Client: The target is 7,8-dihydroneopterin aldolase from a Chlamydiota bacterium.

Target sequence: MRGIIKIADLKVRCTIGVSSEEREKEQELSIDLDLESNFSKCVTTDAIEDAINYDEVIQLVRQTALSKPFRLLETFASELLHALFESFPVSWAKITVKKPALCAAIELERRR

Starting nanobody, numbered sequentially along the chain: EVQLVESGGGLVQAGGSLRLSCVASGITFKILAMAWYRQPPGNERDWVATILFRTTSYADSVKGRFTVSRDNAKNTLYLQMNSLEPEDTATYYCWDAANQIWGQGTLVTVSS

Co-folded model of the target and the binder:
Amino acid sequence: MRGIIKIADLKVRCTIGVSSEEREKEQELSIDLDLESNFSKCVTTDAIEDAINYDEVIQLVRQTALSKPFRLLETFASELLHALFESFPVSWAKITVKKPALCAAIELERRR
Amino acid sequence: EVQLVESGGGLVQAGGSLRLSCVASGITFKILAMAWYRQPPGNERDWVATILFRTTSYADSVKGRFTVSRDNAKNTLYLQMNSLEPEDTATYYCWDAANQIWGQGTLVTVSS
Repeated sequence: MRGIIKIADLKVRCTIGVSSEEREKEQELSIDLDLESNFSKCVTTDAIEDAINYDEVIQLVRQTALSKPFRLLETFASELLHALFESFPVSWAKITVKKPALCAAIELERRR
Repeated sequence: EVQLVESGGGLVQAGGSLRLSCVASGITFKILAMAWYRQPPGNERDWVATILFRTTSYADSVKGRFTVSRDNAKNTLYLQMNSLEPEDTATYYCWDAANQIWGQGTLVTVSS
């Protein structure tokens, strides 16, 4: 049983931008995640150990955003995708990173 | 409360090596991302290196000379600094992305 975990409108405050002036101001990003995984075991056992833990995903997103000074949303999304595939048993993921103040977004996806 | 304590700074001649340590205590989340920053005299704090899960990244100015690592059992972040140059003179700070806190800093002085 394949399923998709969806996290929508995750708000993250960070400093991201091309110029040092942009990076001096904290910004809010809105992040959507779609994560495909196999639900067969967790739906049988009802055990958190057999599922992708939403709280752990959210912590990974927040810590990635604050892990270093990113210039580009594309770089942030790429590193976040890599960290998701290393940390969780996902088969496909899609990340949308929105910069609401600029009405701009990027979307990145990867299949294992 | 979470605290970060850096150590290992000192005076070293150009070409020499130092190893910095950062011990984290009072941890309430799994720490996925930790980083080293440095502040040269009279300048802003600059990013040096990050460890996110198993992935490391480095500022261009230190690539090949500096290595970040950590010991999760001891909650300790390390920075191995080789082939030191006078331009590496700075106060080095540990950053914990999970709790968004800085250490007190440890001074590294590289003499000609």

Consultant: Every structure and outcome here comes from comparing computed predictions, with nothing measured.

Client: With R54K in the binder, is predicted binding tightened or loosened?

Consultant: Tightened, by the look of the prediction. This CDR2 arginine only grazes target E86, and lysine has no lasting contact, so the contacts don't explain the gain. R54K is carried forward in the best design so far.

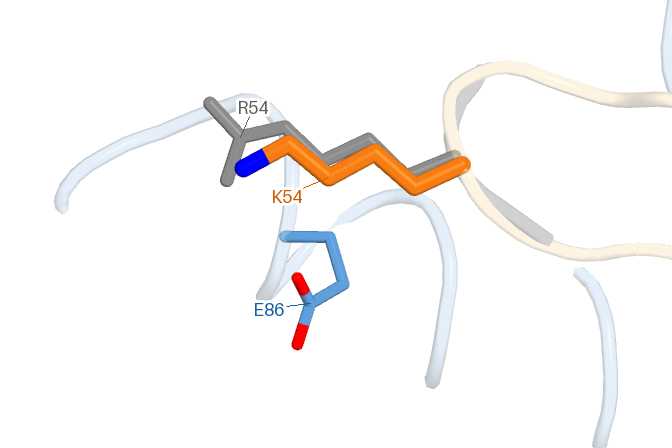
R54K beside target E86, with the old side chain gray, the new one orange and target residues blue. The close-ups each come from a single predicted structure, whose polar contacts are dashed; the text follows the consensus of the predictions, so the two can differ.

Client: Is predicted binding enhanced by the variant with F29H and Q100A?

Consultant: No, it is modelled as essentially unaltered, and neither mutation stays. In CDR1, histidine brushes target Q59 as phenylalanine does. In CDR3, alanine gives up glutamine's packing against target L66, a contact that seems dispensable in this pairing.

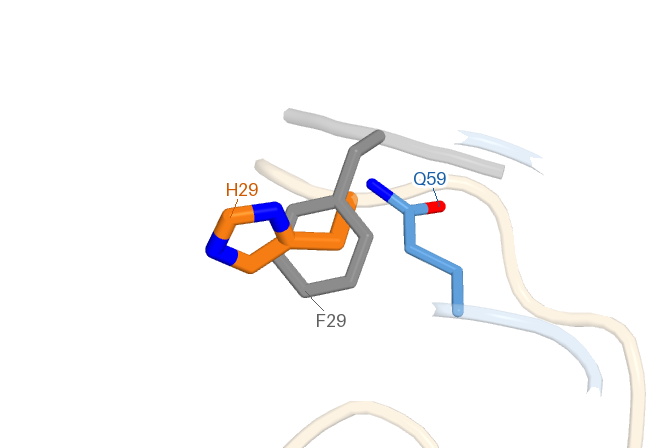
F29H beside target Q59.

Client: Would you classify I31V with A97G as affinity-enhancing, affinity-reducing or neutral in the predictions?

Consultant: Strongly affinity-reducing, as predicted. Binder I31 in CDR1 scarcely meets target Q63, while A97 in CDR3 rests against target Q63 and L66. The variant cannot be placed reliably on the target. Glycine may remove useful packing and loosen the loop, but either mutation could be responsible.

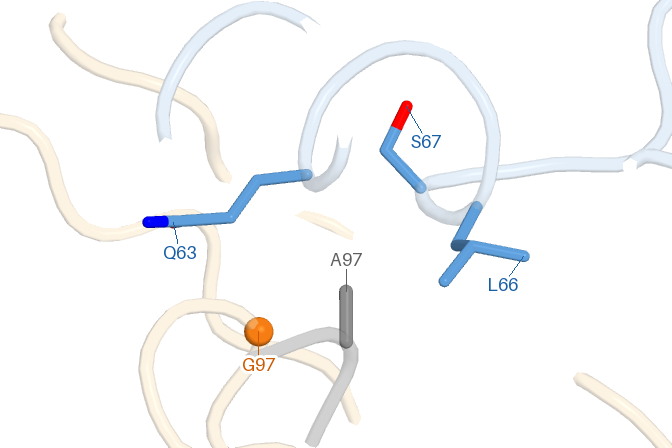
A97G with target Q63, L66 and S67.

Client: Is T50E expected to strengthen the binder's hold?

Consultant: No, predicted binding gets far weaker. This CDR2 threonine sits against target S67 and hydrogen-bonds to its backbone. Glutamate still bonds to S67 but brings a negative charge near target E79, and binder K30 loses its backbone bond to target Q63. The longer side chain probably fits poorly, with repulsion perhaps adding to the cost.

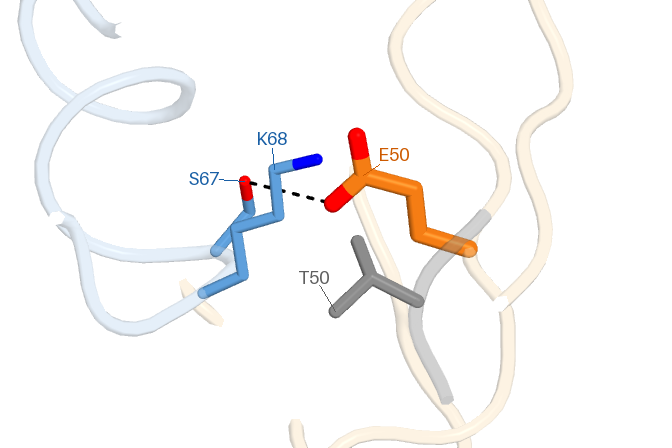
T50E with target S67 and K68.

Client: With I31Y and A33Y, does modelled binding tighten or loosen?

Consultant: It loosens greatly in the prediction, and no trustworthy pose emerges. Both positions lie in CDR1. Binder I31 is peripheral, but A33 nestles against target Q63 and S67, its backbone bonding to Q63. Tyrosine may be too bulky there, though the two mutations aren't separated.

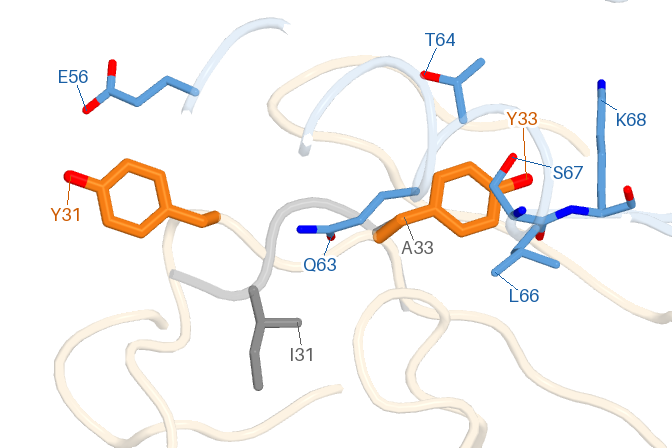
I31Y and A33Y laid onto the earlier design's pose, with target E56, Q63, T64, L66, S67 and K68.

Client: Do K30S and A33H together enhance predicted binding?

Consultant: No, predicted binding is diminished. Both CDR1 positions lose their backbone bonds to target Q63, and the binder sits differently. Serine skims target E86, while histidine bonds to target E56 and the S87 backbone and lies against F88. These new contacts apparently don't make up for the original arrangement.

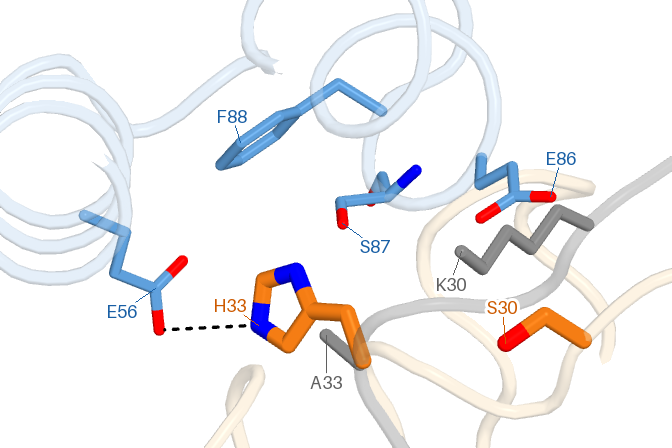
A33H and K30S with target E56, E86, S87 and F88, the old binder laid onto the new pose.

Client: How would you classify the predicted effect of L32T with T50I?

Consultant: Sharply affinity-reducing, as computed, with no dependable placement. Binder L32 in CDR1 lies against target L60 and Q63, and threonine offers less hydrophobic surface. In CDR2, isoleucine lacks the hydroxyl that can bond to target S67's backbone. Either loss could matter.

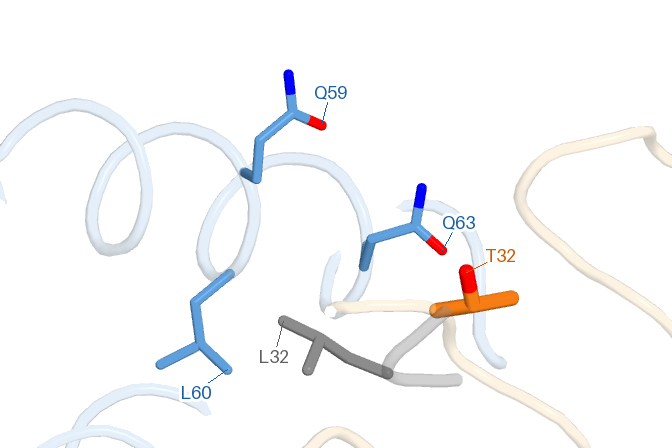
L32T with target Q59, L60 and Q63.

Client: Does L52Y strengthen the modelled hold on the target?

Consultant: No, binding is expected to get much weaker. This CDR2 leucine fits against target T64 and A83, both in helices. Tyrosine keeps the A83 contact and hydrogen-bonds to target E79, but loses T64. A compact hydrophobic fit seems worth more here than an added polar bond.

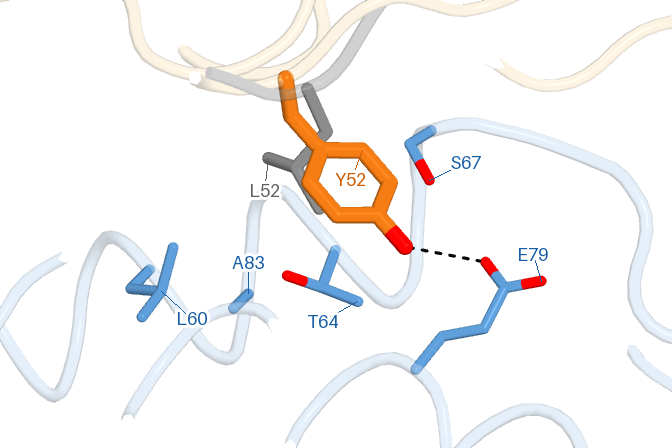
L52Y with target L60, T64, S67, E79 and A83.

Client: With L32Y, is predicted binding tightened or loosened?

Consultant: Tightened, going by the prediction. Tyrosine preserves leucine's packing against target L60 and Q63 and the backbone bond to Q63, and it also reaches target Q59. The broad ring plausibly covers more of the helix surface. L32Y joins R54K in the best design so far.

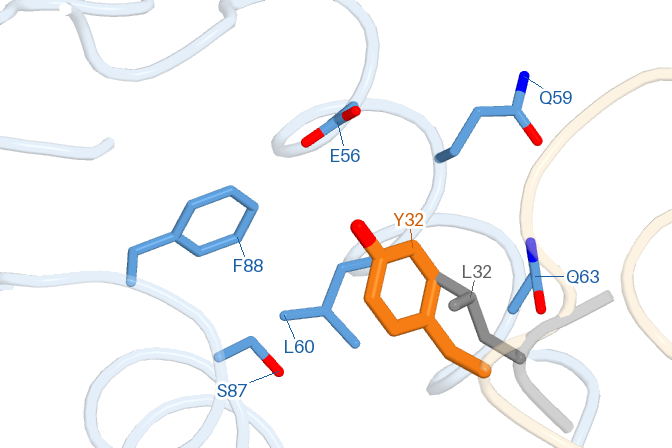
L32Y with target E56, Q59, L60, Q63, S87 and F88.

Client: Is computed binding enhanced by the S57R variant?

Consultant: No, it is predicted to be essentially unaltered, so serine stays. This CDR2 position trades a hydrogen bond to target K68 for packing and a salt bridge with target E79. The exchange appears even, perhaps because pinning down a flexible, well-hydrated arginine has its own cost.

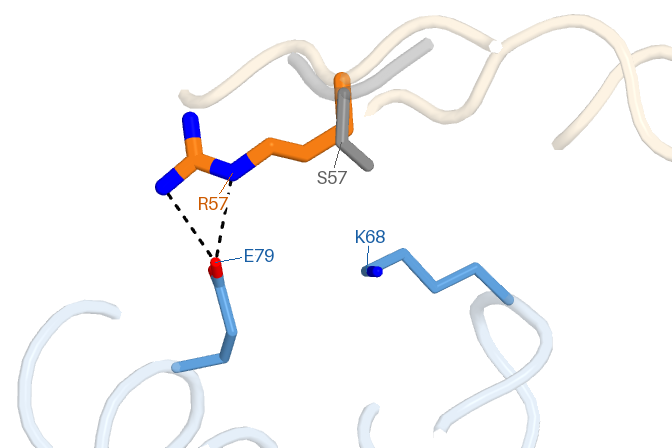
S57R with target K68 and E79.

Client: Is T55Q predicted to be affinity-enhancing, affinity-reducing or neutral?

Consultant: Neutral in the prediction, and it isn't kept. The CDR2 threonine hydrogen-bonds to target H82. Glutamine leans on H82 instead and bonds to the backbone of target E79, so one polar contact seems to substitute for another.

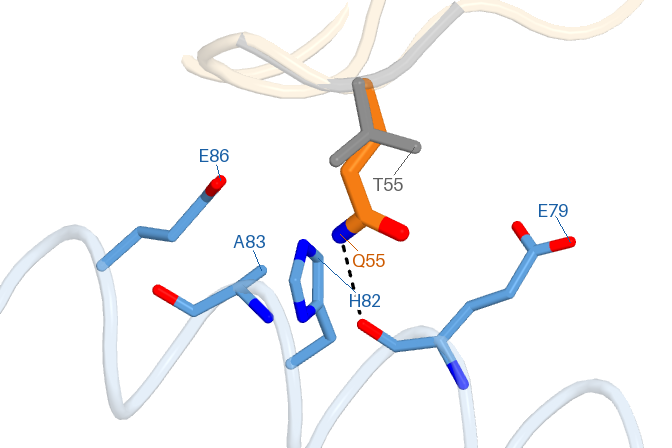
T55Q with target E79, H82, A83 and E86.

Client: Should we expect F29T to strengthen the hold?

Consultant: No, predicted binding stays roughly where it is, and phenylalanine remains. In the best design so far, this CDR1 residue rests against target Q59. Threonine does too, suggesting that the contact needs no aromatic ring.

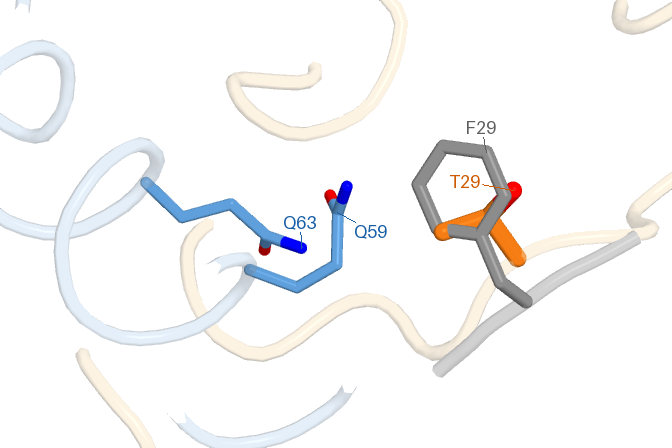
F29T with target Q59 and Q63.

Client: Does A35I tighten or loosen modelled binding?

Consultant: It loosens it, by the look of the prediction. The alanine at the end of CDR1 hardly reaches target S67, whereas isoleucine presses against it. In CDR3, W95 exchanges its hydrogen bond to target L66's backbone for packing, and A97 no longer rests on L66. The added bulk may nudge that loop out of place.

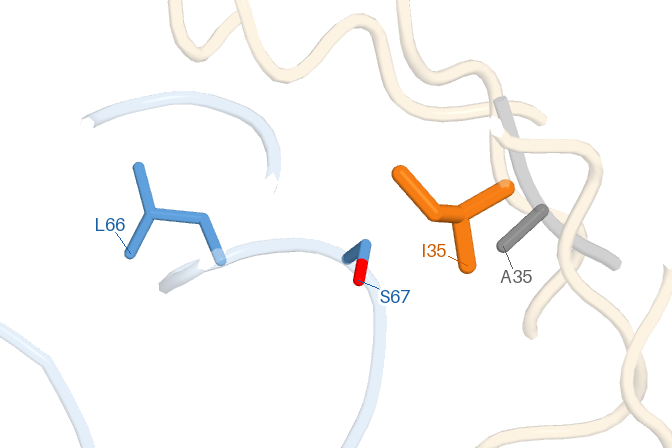
A35I with target L66 and S67.

Client: Is predicted binding enhanced by T50I alone?

Consultant: No, it is computed to be greatly diminished. Isoleucine contacts target S67 and K68 but cannot make threonine's bond to the S67 backbone. Binder F29, A33 and T55 also lose contacts. Together with T50E, this suggests the site needs a small hydroxyl side chain. T50I might also account for the earlier loss alongside L32T.

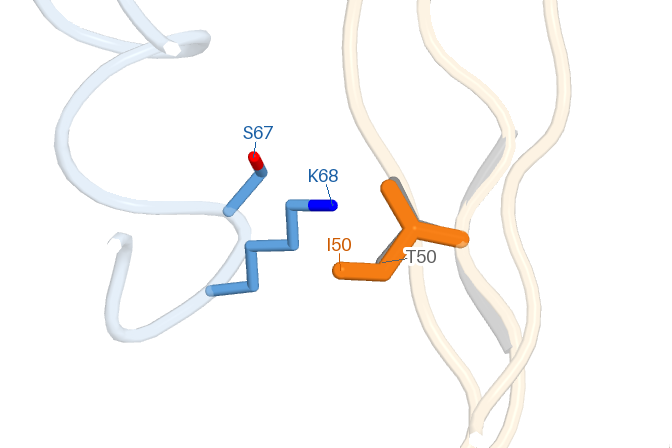
T50I with target S67 and K68.

Client: How do the predictions classify Y32F?

Consultant: Neutral for predicted affinity, so tyrosine stays. Phenylalanine retains the contacts with target Q59, L60 and Q63 and adds one with E56. The advantage over leucine therefore probably comes from the ring, with little owed to the hydroxyl.

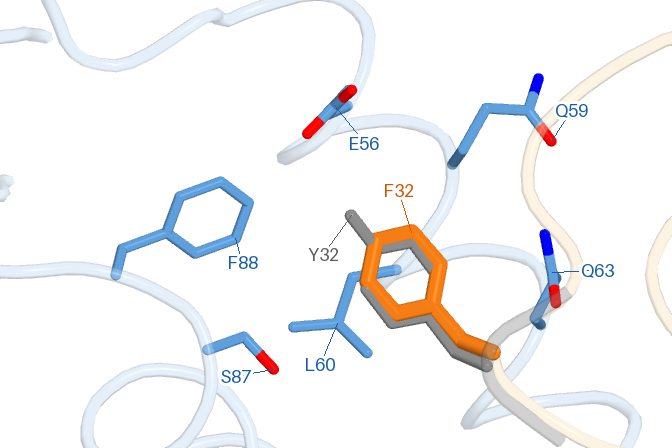
Y32F with target E56, Q59, L60, Q63, S87 and F88.

Client: Do F53I and Q100R strengthen the predicted hold?

Consultant: Yes, they strengthen modelled binding, and both enter the best design so far. In CDR2, isoleucine keeps phenylalanine's contact with target E86 and adds A83. In CDR3, arginine still lies along target L66 and forms a salt bridge with target E26, which uncharged glutamine cannot. Closer packing, charge pairing or both may explain the gain.

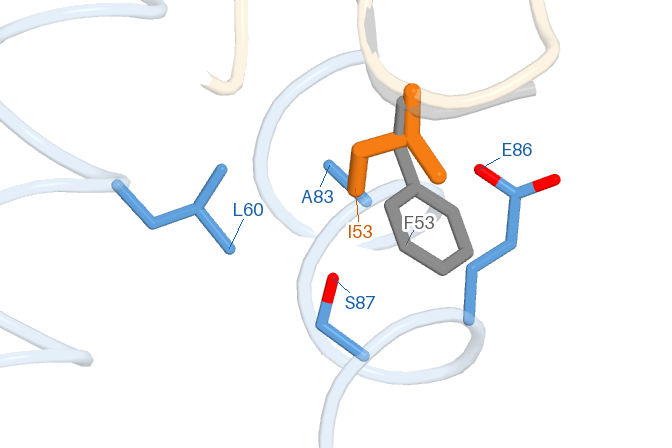
F53I with target L60, A83, E86 and S87.

Client: With I53P, is predicted binding tightened or loosened?

Consultant: Loosened, as modelled, so isoleucine stays. Proline gives up the packing against target A83 and E86 and only brushes L60 and S87. Binder K54 and T55 gain some packing, but L52 loses target A83. Proline's short, constrained ring may reshape CDR2.

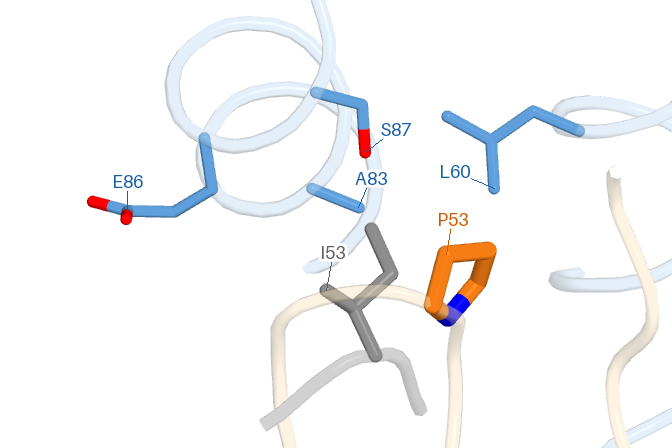
I53P with target L60, A83, E86 and S87.

Client: Which design is best overall?

Consultant: The one carrying L32Y, F53I, R54K and Q100R. It is predicted to bind far better than the starting nanobody, with a confidently modelled interface.

Its sequence: EVQLVESGGGLVQAGGSLRLSCVASGITFKIYAMAWYRQPPGNERDWVATILIKTTSYADSVKGRFTVSRDNAKNTLYLQMNSLEPEDTATYYCWDAANRIWGQGTLVTVSS

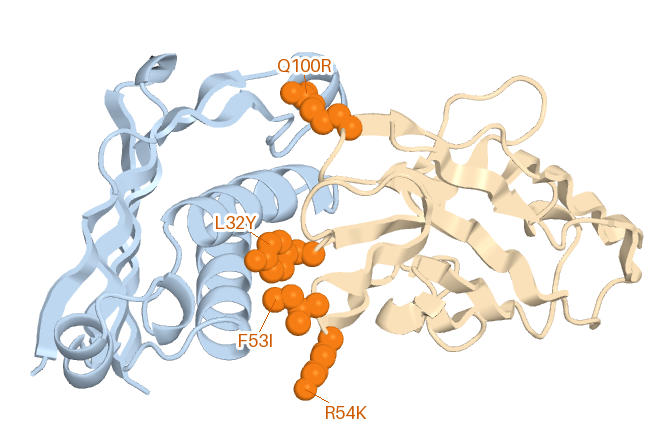
The final complex, with the target pale blue, the binder pale orange and side chains that differ from the start as orange spheres.

Client: What does this target want from a binder?

Consultant: The predictions favor a close fit along the target's Q59 to S67 helix. Binder positions 30, 32 and 33 bond through their backbones to target Q63, while binder T50 and W95 bond to the target backbone at S67 and L66, respectively. Framework W47 covers target K68 and P69.

On the binder, they favor an aromatic ring at 32, threonine at 50, leucine at 52 and alanine at 35. Isoleucine at 53 and arginine at 100 are favored as a pair, and lysine at 54 without a clear structural reason. Alanines at 33 and 97 look worth keeping, though that evidence comes from double mutations. Positions 29, 55 and 57 tolerate the replacements tried.

The predictions argue against extra bulk at 35 and 52, glutamate or isoleucine at 50, and proline at 53. Each of those makes new contacts, but apparently at the expense of more valuable ones.